# A nanobody against an ArsR-type helix-turn-helix protein

A glutamate stood out on one strand of the target, met by an arginine, a lysine and a tyrosine from the starting nanobody. It belonged to an HTH arsR-type domain-containing protein from Candidatus Wildermuthbacteria. The structures and binding effects described here were all computed, and only experiments could confirm them.

Target sequence: MLAQKELVRIQKSFRGDKDRLPLVFAALGDPTRLKIFRLLSEKKDLCVTDVAKVCGMSVAAASHQLRLLEFVELAHRERMGKMICYELRKDDPLVKKVMSIIQ

Starting nanobody: QVQLQESGGGLVQAGGSLRLSCAASAALSSIYRIGWYRQAPGKERAAAAAAYDDGSTRAADSVKGRFTISRDNAKNTVYLQMNSLKPEDTAVYYCAARLKGRSYKKYWGQGTQVTVSS

Predicted structure:
Amino acid sequence: MLAQKELVRIQKSFRGDKDRLPLVFAALGDPTRLKIFRLLSEKKDLCVTDVAKVCGMSVAAASHQLRLLEFVELAHRERMGKMICYELRKDDPLVKKVMSIIQ
Amino acid sequence: QVQLQESGGGLVQAGGSLRLSCAASAALSSIYRIGWYRQAPGKERAAAAAAYDDGSTRAADSVKGRFTISRDNAKNTVYLQMNSLKPEDTAVYYCAARLKGRSYKKYWGQGTQVTVSS
Repeated sequence: MLAQKELVRIQKSFRGDKDRLPLVFAALGDPTRLKIFRLLSEKKDLCVTDVAKVCGMSVAAASHQLRLLEFVELAHRERMGKMICYELRKDDPLVKKVMSIIQ
Repeated sequence: QVQLQESGGGLVQAGGSLRLSCAASAALSSIYRIGWYRQAPGKERAAAAAAYDDGSTRAADSVKGRFTISRDNAKNTVYLQMNSLKPEDTAVYYCAARLKGRSYKKYWGQGTQVTVSS
């Protein structure tokens, strides 16, 4: 067990609450969302209806899953014509690290 | 910081063609994604076509086969070749770019009007 003085020191550095990782891990801890994340990492031209077909789910369910990935800033949505499509934020260093871990 | 300047818009009859140009103030190699968005009156702005740093491209279903995006790295310019134009393509066309290794901020041009008469 660490000394109390060391624990206090660690606690102070840990308080830097700019860490996105807890939200990212919560989002990707779901098997379905992890599969969708992997799909987006391999493909670029995926709209909600594409994800629904590939993953065998309703359009509403796919939309919900993709909005969660957007909420935690792993993906961004774009209107492409009349469709809503999603891409991973590959220019974000955190997203790149997550992609390299999950491969 | 990147500045984008569109050109090539205008009035064209249905079935006609136009080529839009977007000149960037930064090397295209520093840009992750650059492309064309359009906004018709009373409508939301939506992406029509985009090019990525890995050479891949993407287009809205409504313009696939008619619009082609290309890039000239030496001129730091992206082109949108628009063929078989329809009145529904009438909109202000904006060039937009996202830089590599940056936040998700888009840099926008001022827009160029495309009007397709029937």

Residues are numbered sequentially along each chain, not by an antibody scheme. The glutamate was target Glu78, and its binder partners were Arg33, Lys106 and Tyr37. Nearby, the nanobody's framework lay against target Arg79, Met80 and Gly81. Its CDR2 loop reached target Lys44, Asp45 and Glu87, while CDR3 met target Arg89 and Asp91. Each step mutated the binder, starting from the best design so far.

## Step 1: Arg58 to Ser and Arg98 to Trp

Mutating Arg58 to Ser and Arg98 to Trp had a negative predicted effect. In CDR2, Arg58 had formed a salt bridge with target Asp45 and rested against target Met80, whereas Arg98 in CDR3 only grazed target His76. Serine lacks arginine's charge and reach, a plausible cost, but the variant could not be placed reliably and the two effects could not be separated.

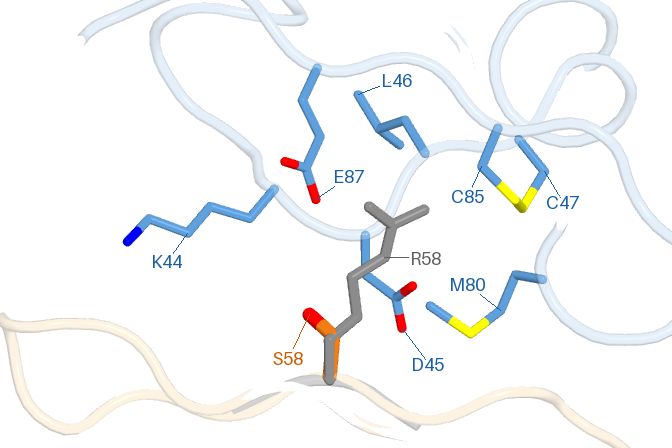
Arg58 to Ser near target Asp45 and Met80, with the old side chain gray, the new one orange and target residues blue. Each close-up shows one of several predicted models, with close polar atoms joined by dashes; the text counts only contacts that most of the models share.

## Step 2: Tyr32 to His and Arg98 to Met

With Tyr32 to His and Arg98 to Met, the nanobody scored below the starting design. Tyr32, in CDR1, had only brushed target Leu88 and Lys90, and Arg98 was similarly peripheral. These faint contacts did not explain the loss, and the variant's binding geometry was uncertain.

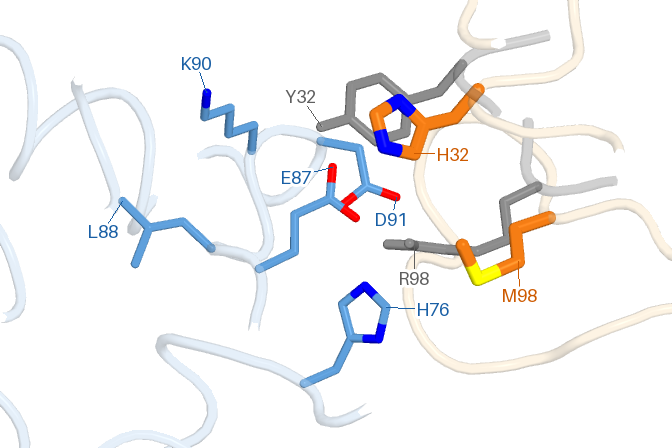
Tyr32 to His and Arg98 to Met, with target His76, Leu88 and Lys90.

## Step 3: Asp54 to His and Tyr104 to Phe

The predicted effect of Asp54 to His with Tyr104 to Phe was negative. Asp54 in CDR2 had paired with target Lys44, and Tyr104 in CDR3 had leaned on target Arg89 and Asp91. No dependable complex emerged. Losing the salt bridge may have mattered, since phenylalanine at least preserved the aromatic ring.

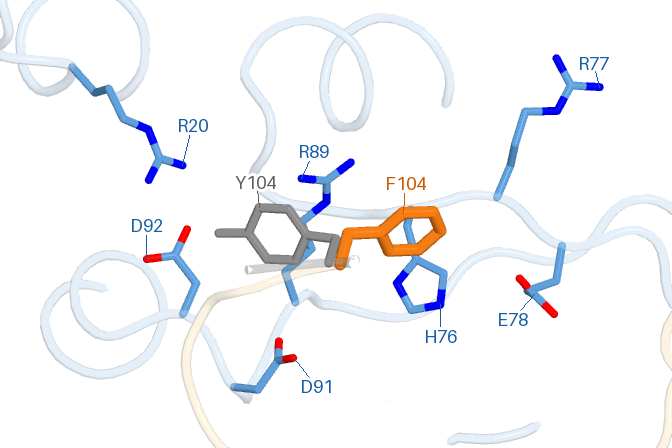
Tyr104 to Phe, with target His76, Arg89 and Asp91.

## Step 4: Ser56 to Phe and Gly101 to Asn

Ser56 to Phe and Gly101 to Asn scored about level with the starting design and were not kept. Before and after, binder position 56 in CDR2 merely skimmed target Lys44, as position 101 in CDR3 did target Asp91. Binder Tyr52 gained contact with target Asp45, but the larger side chains apparently found little to hold.

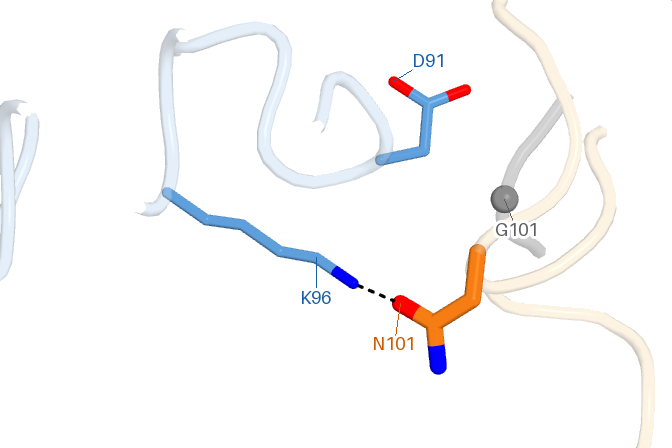
Gly101 to Asn, with target Asp91 and Lys96.

## Step 5: Arg33 to His and Tyr104 to His

Changing Arg33 to His and Tyr104 to His put the variant below the starting design, with no trustworthy placement. Histidine is shorter than arginine and mostly neutral, so it probably could not maintain the salt bridge from CDR1 to target Glu78. A smaller ring against target Arg89 and Asp91 may also have contributed.

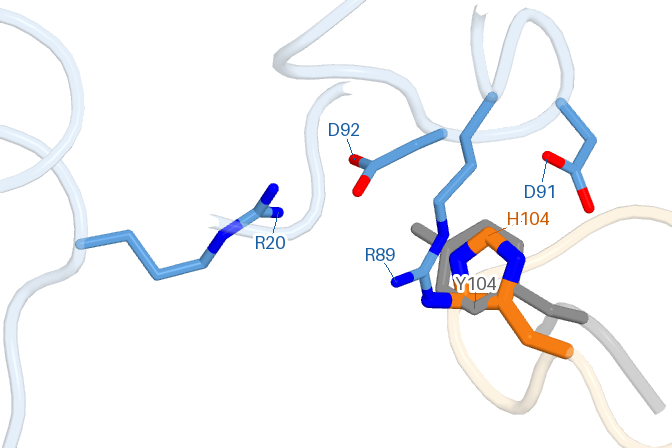
Tyr104 to His, with target Arg89, Asp91 and Asp92.

## Step 6: Arg102 to Asn

Arg102 to Asn had a positive predicted effect and gave a new best design so far. Either residue at this CDR3 position made only glancing contact with target Asp91, so local contacts did not explain the gain. Elsewhere, binder Tyr32 acquired a hydrogen bond to target Glu87, suggesting a small adjustment in how the nanobody sat.

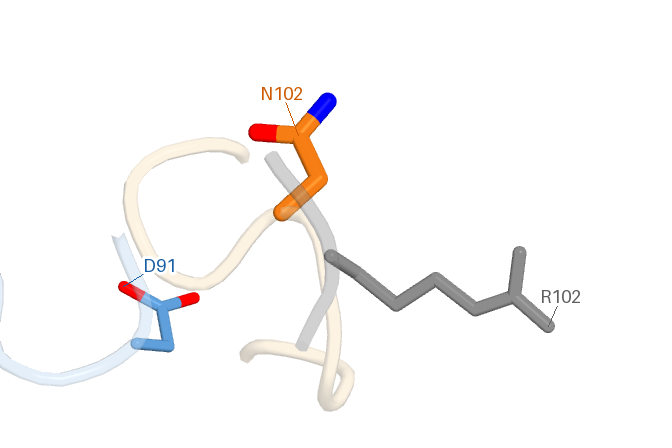
Arg102 to Asn beside target Asp91.

## Step 7: Ser103 to Pro and Tyr104 to Leu

Ser103 to Pro with Tyr104 to Leu scored far below the best design so far. In CDR3, Ser103 had hydrogen-bonded to target Asp91 through both backbone and side chain, while Tyr104 lay against target Arg89. Proline has neither a backbone NH nor a hydroxyl, and leucine has no flat ring. Either change could have hurt, but the modelled complex was too uncertain to tell.

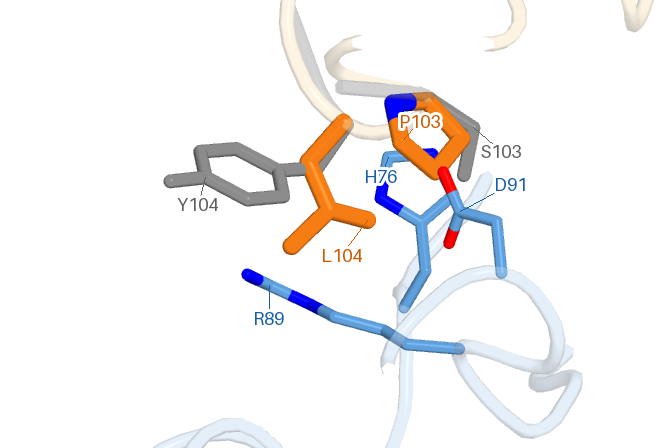
Ser103 to Pro and Tyr104 to Leu, with target His76, Arg89 and Asp91.

## Step 8: Tyr104 to Phe

On its own, Tyr104 to Phe was about neutral in predicted effect and was not adopted. The ring stayed against target Arg89 and also met target His76. The tyrosine hydroxyl therefore seemed dispensable.

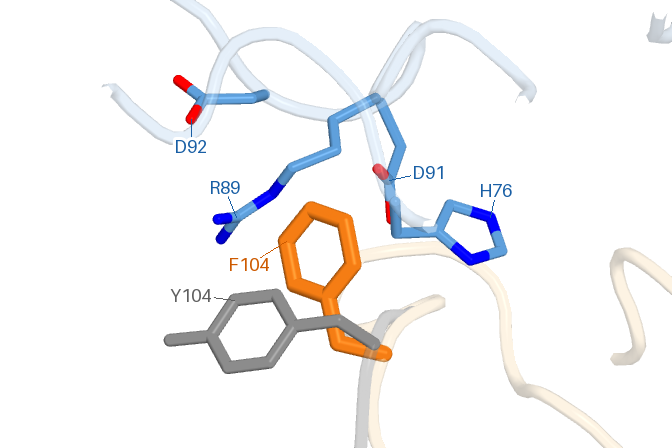
Tyr104 to Phe among target His76, Arg89, Asp91 and Asp92.

## Step 9: Ser103 to Asn and Tyr104 to Phe

Ser103 to Asn with Tyr104 to Phe scored far above the best design so far, and both mutations were carried forward. Where serine had bonded only to target Asp91, Asn103 made backbone hydrogen bonds to target His76 and Asp91 and also bonded to the backbone of target Leu88, Lys90 and Asp91. Phe104 nestled against target His76, Arg89 and Asp92. Binder Arg98 gained a salt bridge to target Glu78, and binder Gly101 a backbone hydrogen bond to target Asp91.

An amide both donates and accepts hydrogen bonds, which suits the exposed backbone of a loop. Because Phe104 alone had been neutral, the gain pointed to Asn103, possibly helped by its neighbor.

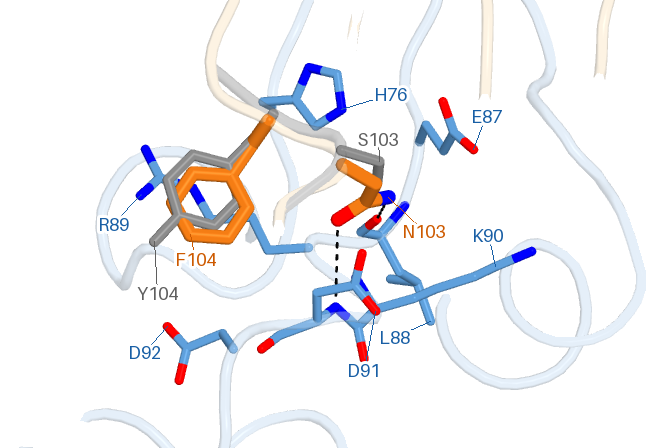
Ser103 to Asn and Tyr104 to Phe, with target His76 and Glu87 through Asp92.

## Step 10: Arg58 to His

For Arg58 to His, the predicted effect was strongly negative, and no convincing binding mode remained. Arginine had offered a charge to target Asp45 and a long flank to target Met80. A short, largely uncharged ring presumably could not serve both.

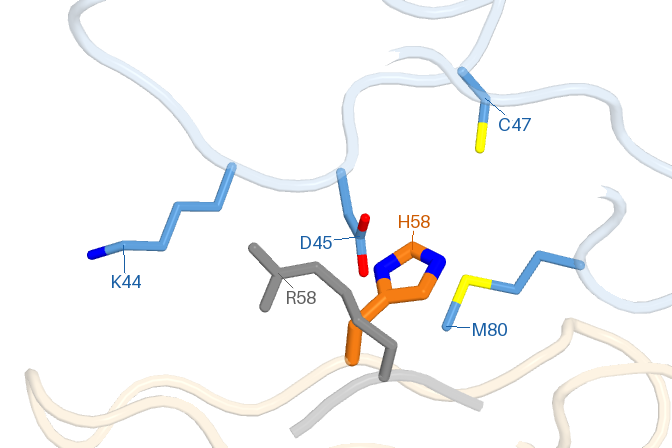
Arg58 to His, with target Asp45 and Met80.

## Step 11: Tyr32 to Lys

Tyr32 to Lys fell far below the best design so far. By now Tyr32 rested against target Lys44 and Glu87 and hydrogen-bonded to the latter. The variant's position was unresolved, but losing the ring and bringing a positive charge near target Lys44 were likely costs.

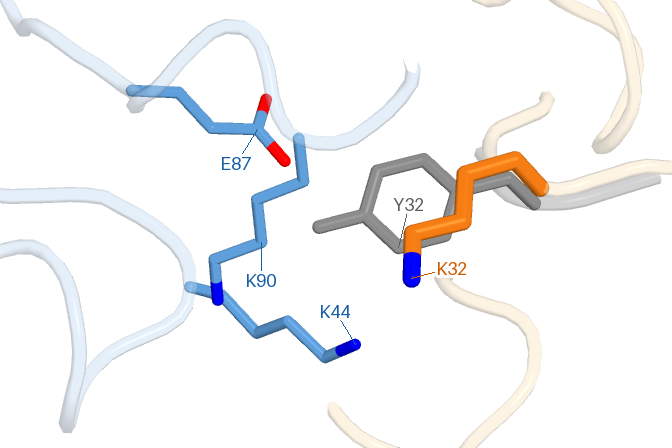
Tyr32 to Lys, with target Lys44, Glu87 and Lys90.

## Step 12: Tyr52 to Arg

Mutating Tyr52 to Arg had a negative predicted effect. This CDR2 tyrosine had lain against target Lys44 and hydrogen-bonded to target Asp45. Arginine kept the first contact and formed salt bridges with target Asp45 and Glu87, while binder Asp54 paired with target Lys44. However, binder Arg98 lost its own bridge to target Glu87. The new arginine may have competed for an acid that already had a partner.

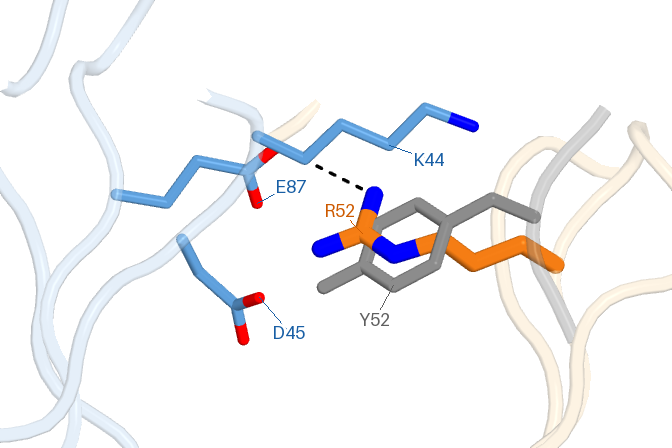
Tyr52 to Arg, with target Lys44, Asp45 and Glu87.

## Step 13: Tyr52 to Leu

The variant carrying Tyr52 to Leu scored far below the best design so far and could not be positioned with confidence. A leucine side chain cannot hydrogen-bond to target Asp45, and its branched shape may have fitted target Lys44 less well than a flat ring.

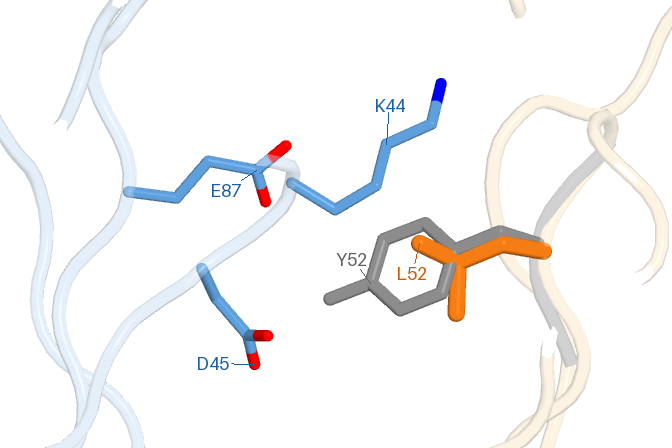
Tyr52 to Leu near target Lys44, Asp45 and Glu87.

## Step 14: Ser56 to Gln and Ala59 to Tyr

Together, Ser56 to Gln and Ala59 to Tyr had a positive predicted effect, and both were kept. These CDR2 positions remained at the fringe, the first near target Lys44 and the second near target Met80. Binder Tyr52 gained close contact with target Asp45, while binder Glu44 lost some with target Arg79. The contacts offered no clear explanation, and neither mutation could be credited alone.

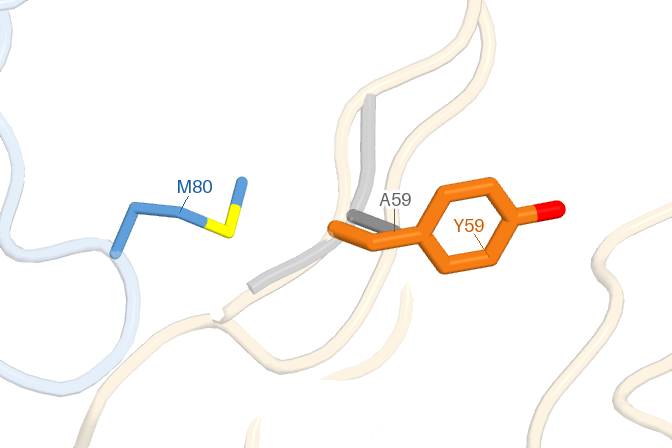
Ala59 to Tyr beside target Met80.

## Step 15: Arg33 to Glu and Tyr52 to Arg

Arg33 to Glu with Tyr52 to Arg scored far below the best design so far. Glu33 put a negative charge beside target Glu78, where there had been a salt bridge. Arg52 paired with target Asp45 and Glu87 but came close to the positive target Lys44, which lost contacts with binder Tyr32, Asp53 and Asp54. Repulsion at either position could have contributed.

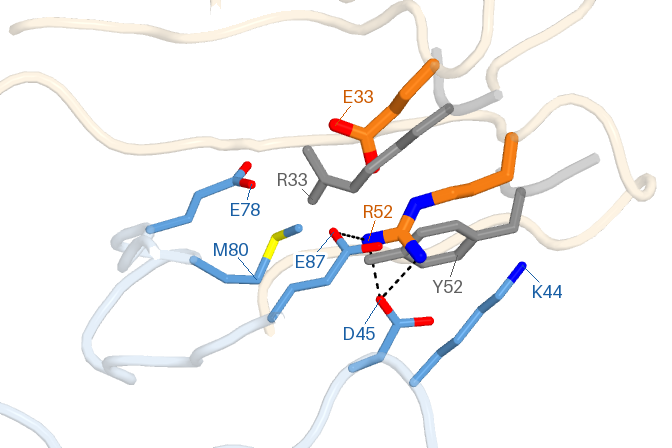
Arg33 to Glu and Tyr52 to Arg, with target Lys44, Asp45, Glu78 and Glu87.

## Step 16: Asp54 to Met and Gln56 to Asn

The predicted effect of Asp54 to Met with Gln56 to Asn was strongly negative. Asp54 had rested against target Lys44, which Gln56 scarcely reached. Replacing an acid with a hydrophobic chain beside that lysine seemed the likelier cause, although there was no reliable structure or single mutant to check this.

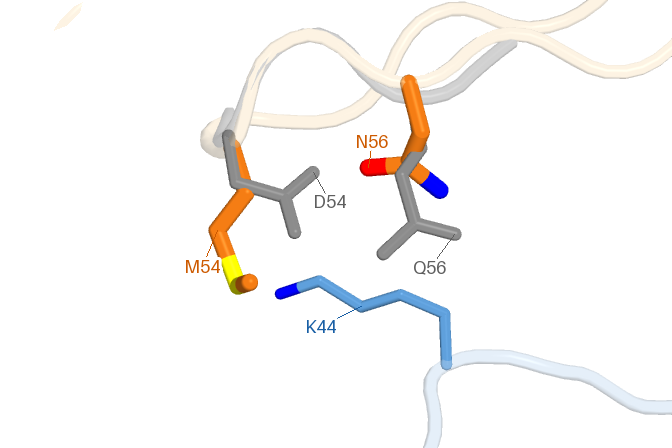
Asp54 to Met and Gln56 to Asn near target Lys44.

## Step 17: Tyr52 to Arg and Arg58 to Lys

Combining Tyr52 to Arg with Arg58 to Lys left the variant far below the best design so far. Arg52 bridged to target Asp45 but again approached target Lys44, which lost the same binder partners as in step 15. Lys58 touched target Asp45 without arginine's salt bridge or its contact with target Met80. Keeping the charge did not preserve those interactions, though each mutation's share of the loss was unknown.

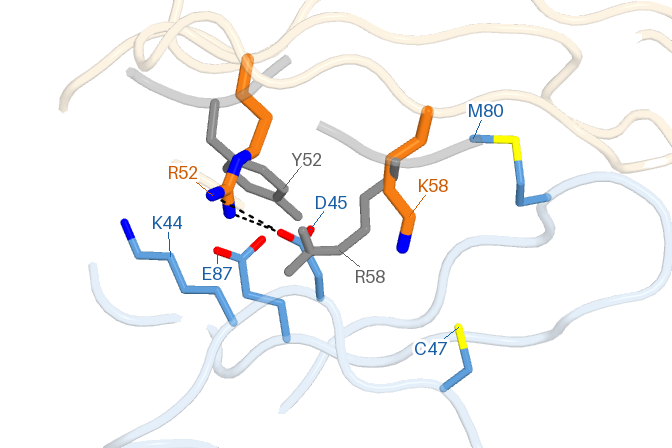
Tyr52 to Arg and Arg58 to Lys, with target Lys44, Asp45 and Met80.

## The resulting design

The best design overall came from step 14 and scored far above the start, with a confidently predicted interface. It carried Ser56 to Gln, Ala59 to Tyr, Arg102 to Asn, Ser103 to Asn and Tyr104 to Phe.

Final nanobody: QVQLQESGGGLVQAGGSLRLSCAASAALSSIYRIGWYRQAPGKERAAAAAAYDDGQTRYADSVKGRFTISRDNAKNTVYLQMNSLKPEDTAVYYCAARLKGNNFKKYWGQGTQVTVSS

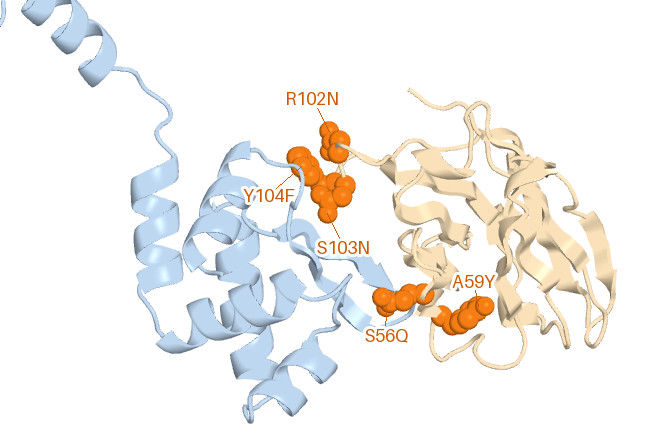
The final complex, with the target pale blue, the binder pale orange and side chains that differ from the start as orange spheres.

## What this target wants from a binder

The predictions favored positive charge around target Glu78, supplied by binder Arg33, Arg98 and Lys106, with a hydrogen bond from binder Tyr37. Alongside, binder Ala47 paired backbone to backbone with target Arg79 and Gly81, and binder Glu44 bridged to target Arg79, though these framework positions were never varied.

In CDR3, they favored asparagine at 103 to bond with the target's backbone, next to an aromatic ring at 104 against target Arg89. Around target Lys44, Asp45 and Glu87, they favored tyrosines at binder positions 32 and 52, arginine at 58 and, less certainly, aspartate at 54. Binder Asn102 and the Gln56 and Tyr59 pair were preferred for reasons the contacts left unclear.

The predictions disfavored lysine at binder position 32, arginine or leucine at 52, and histidine at 58. Paired mutations also argued against an acid at 33 and proline at 103. Where the target's positive and negative charges lay side by side, a polar aromatic ring was predicted to serve better than a positive side chain, even one that made new salt bridges.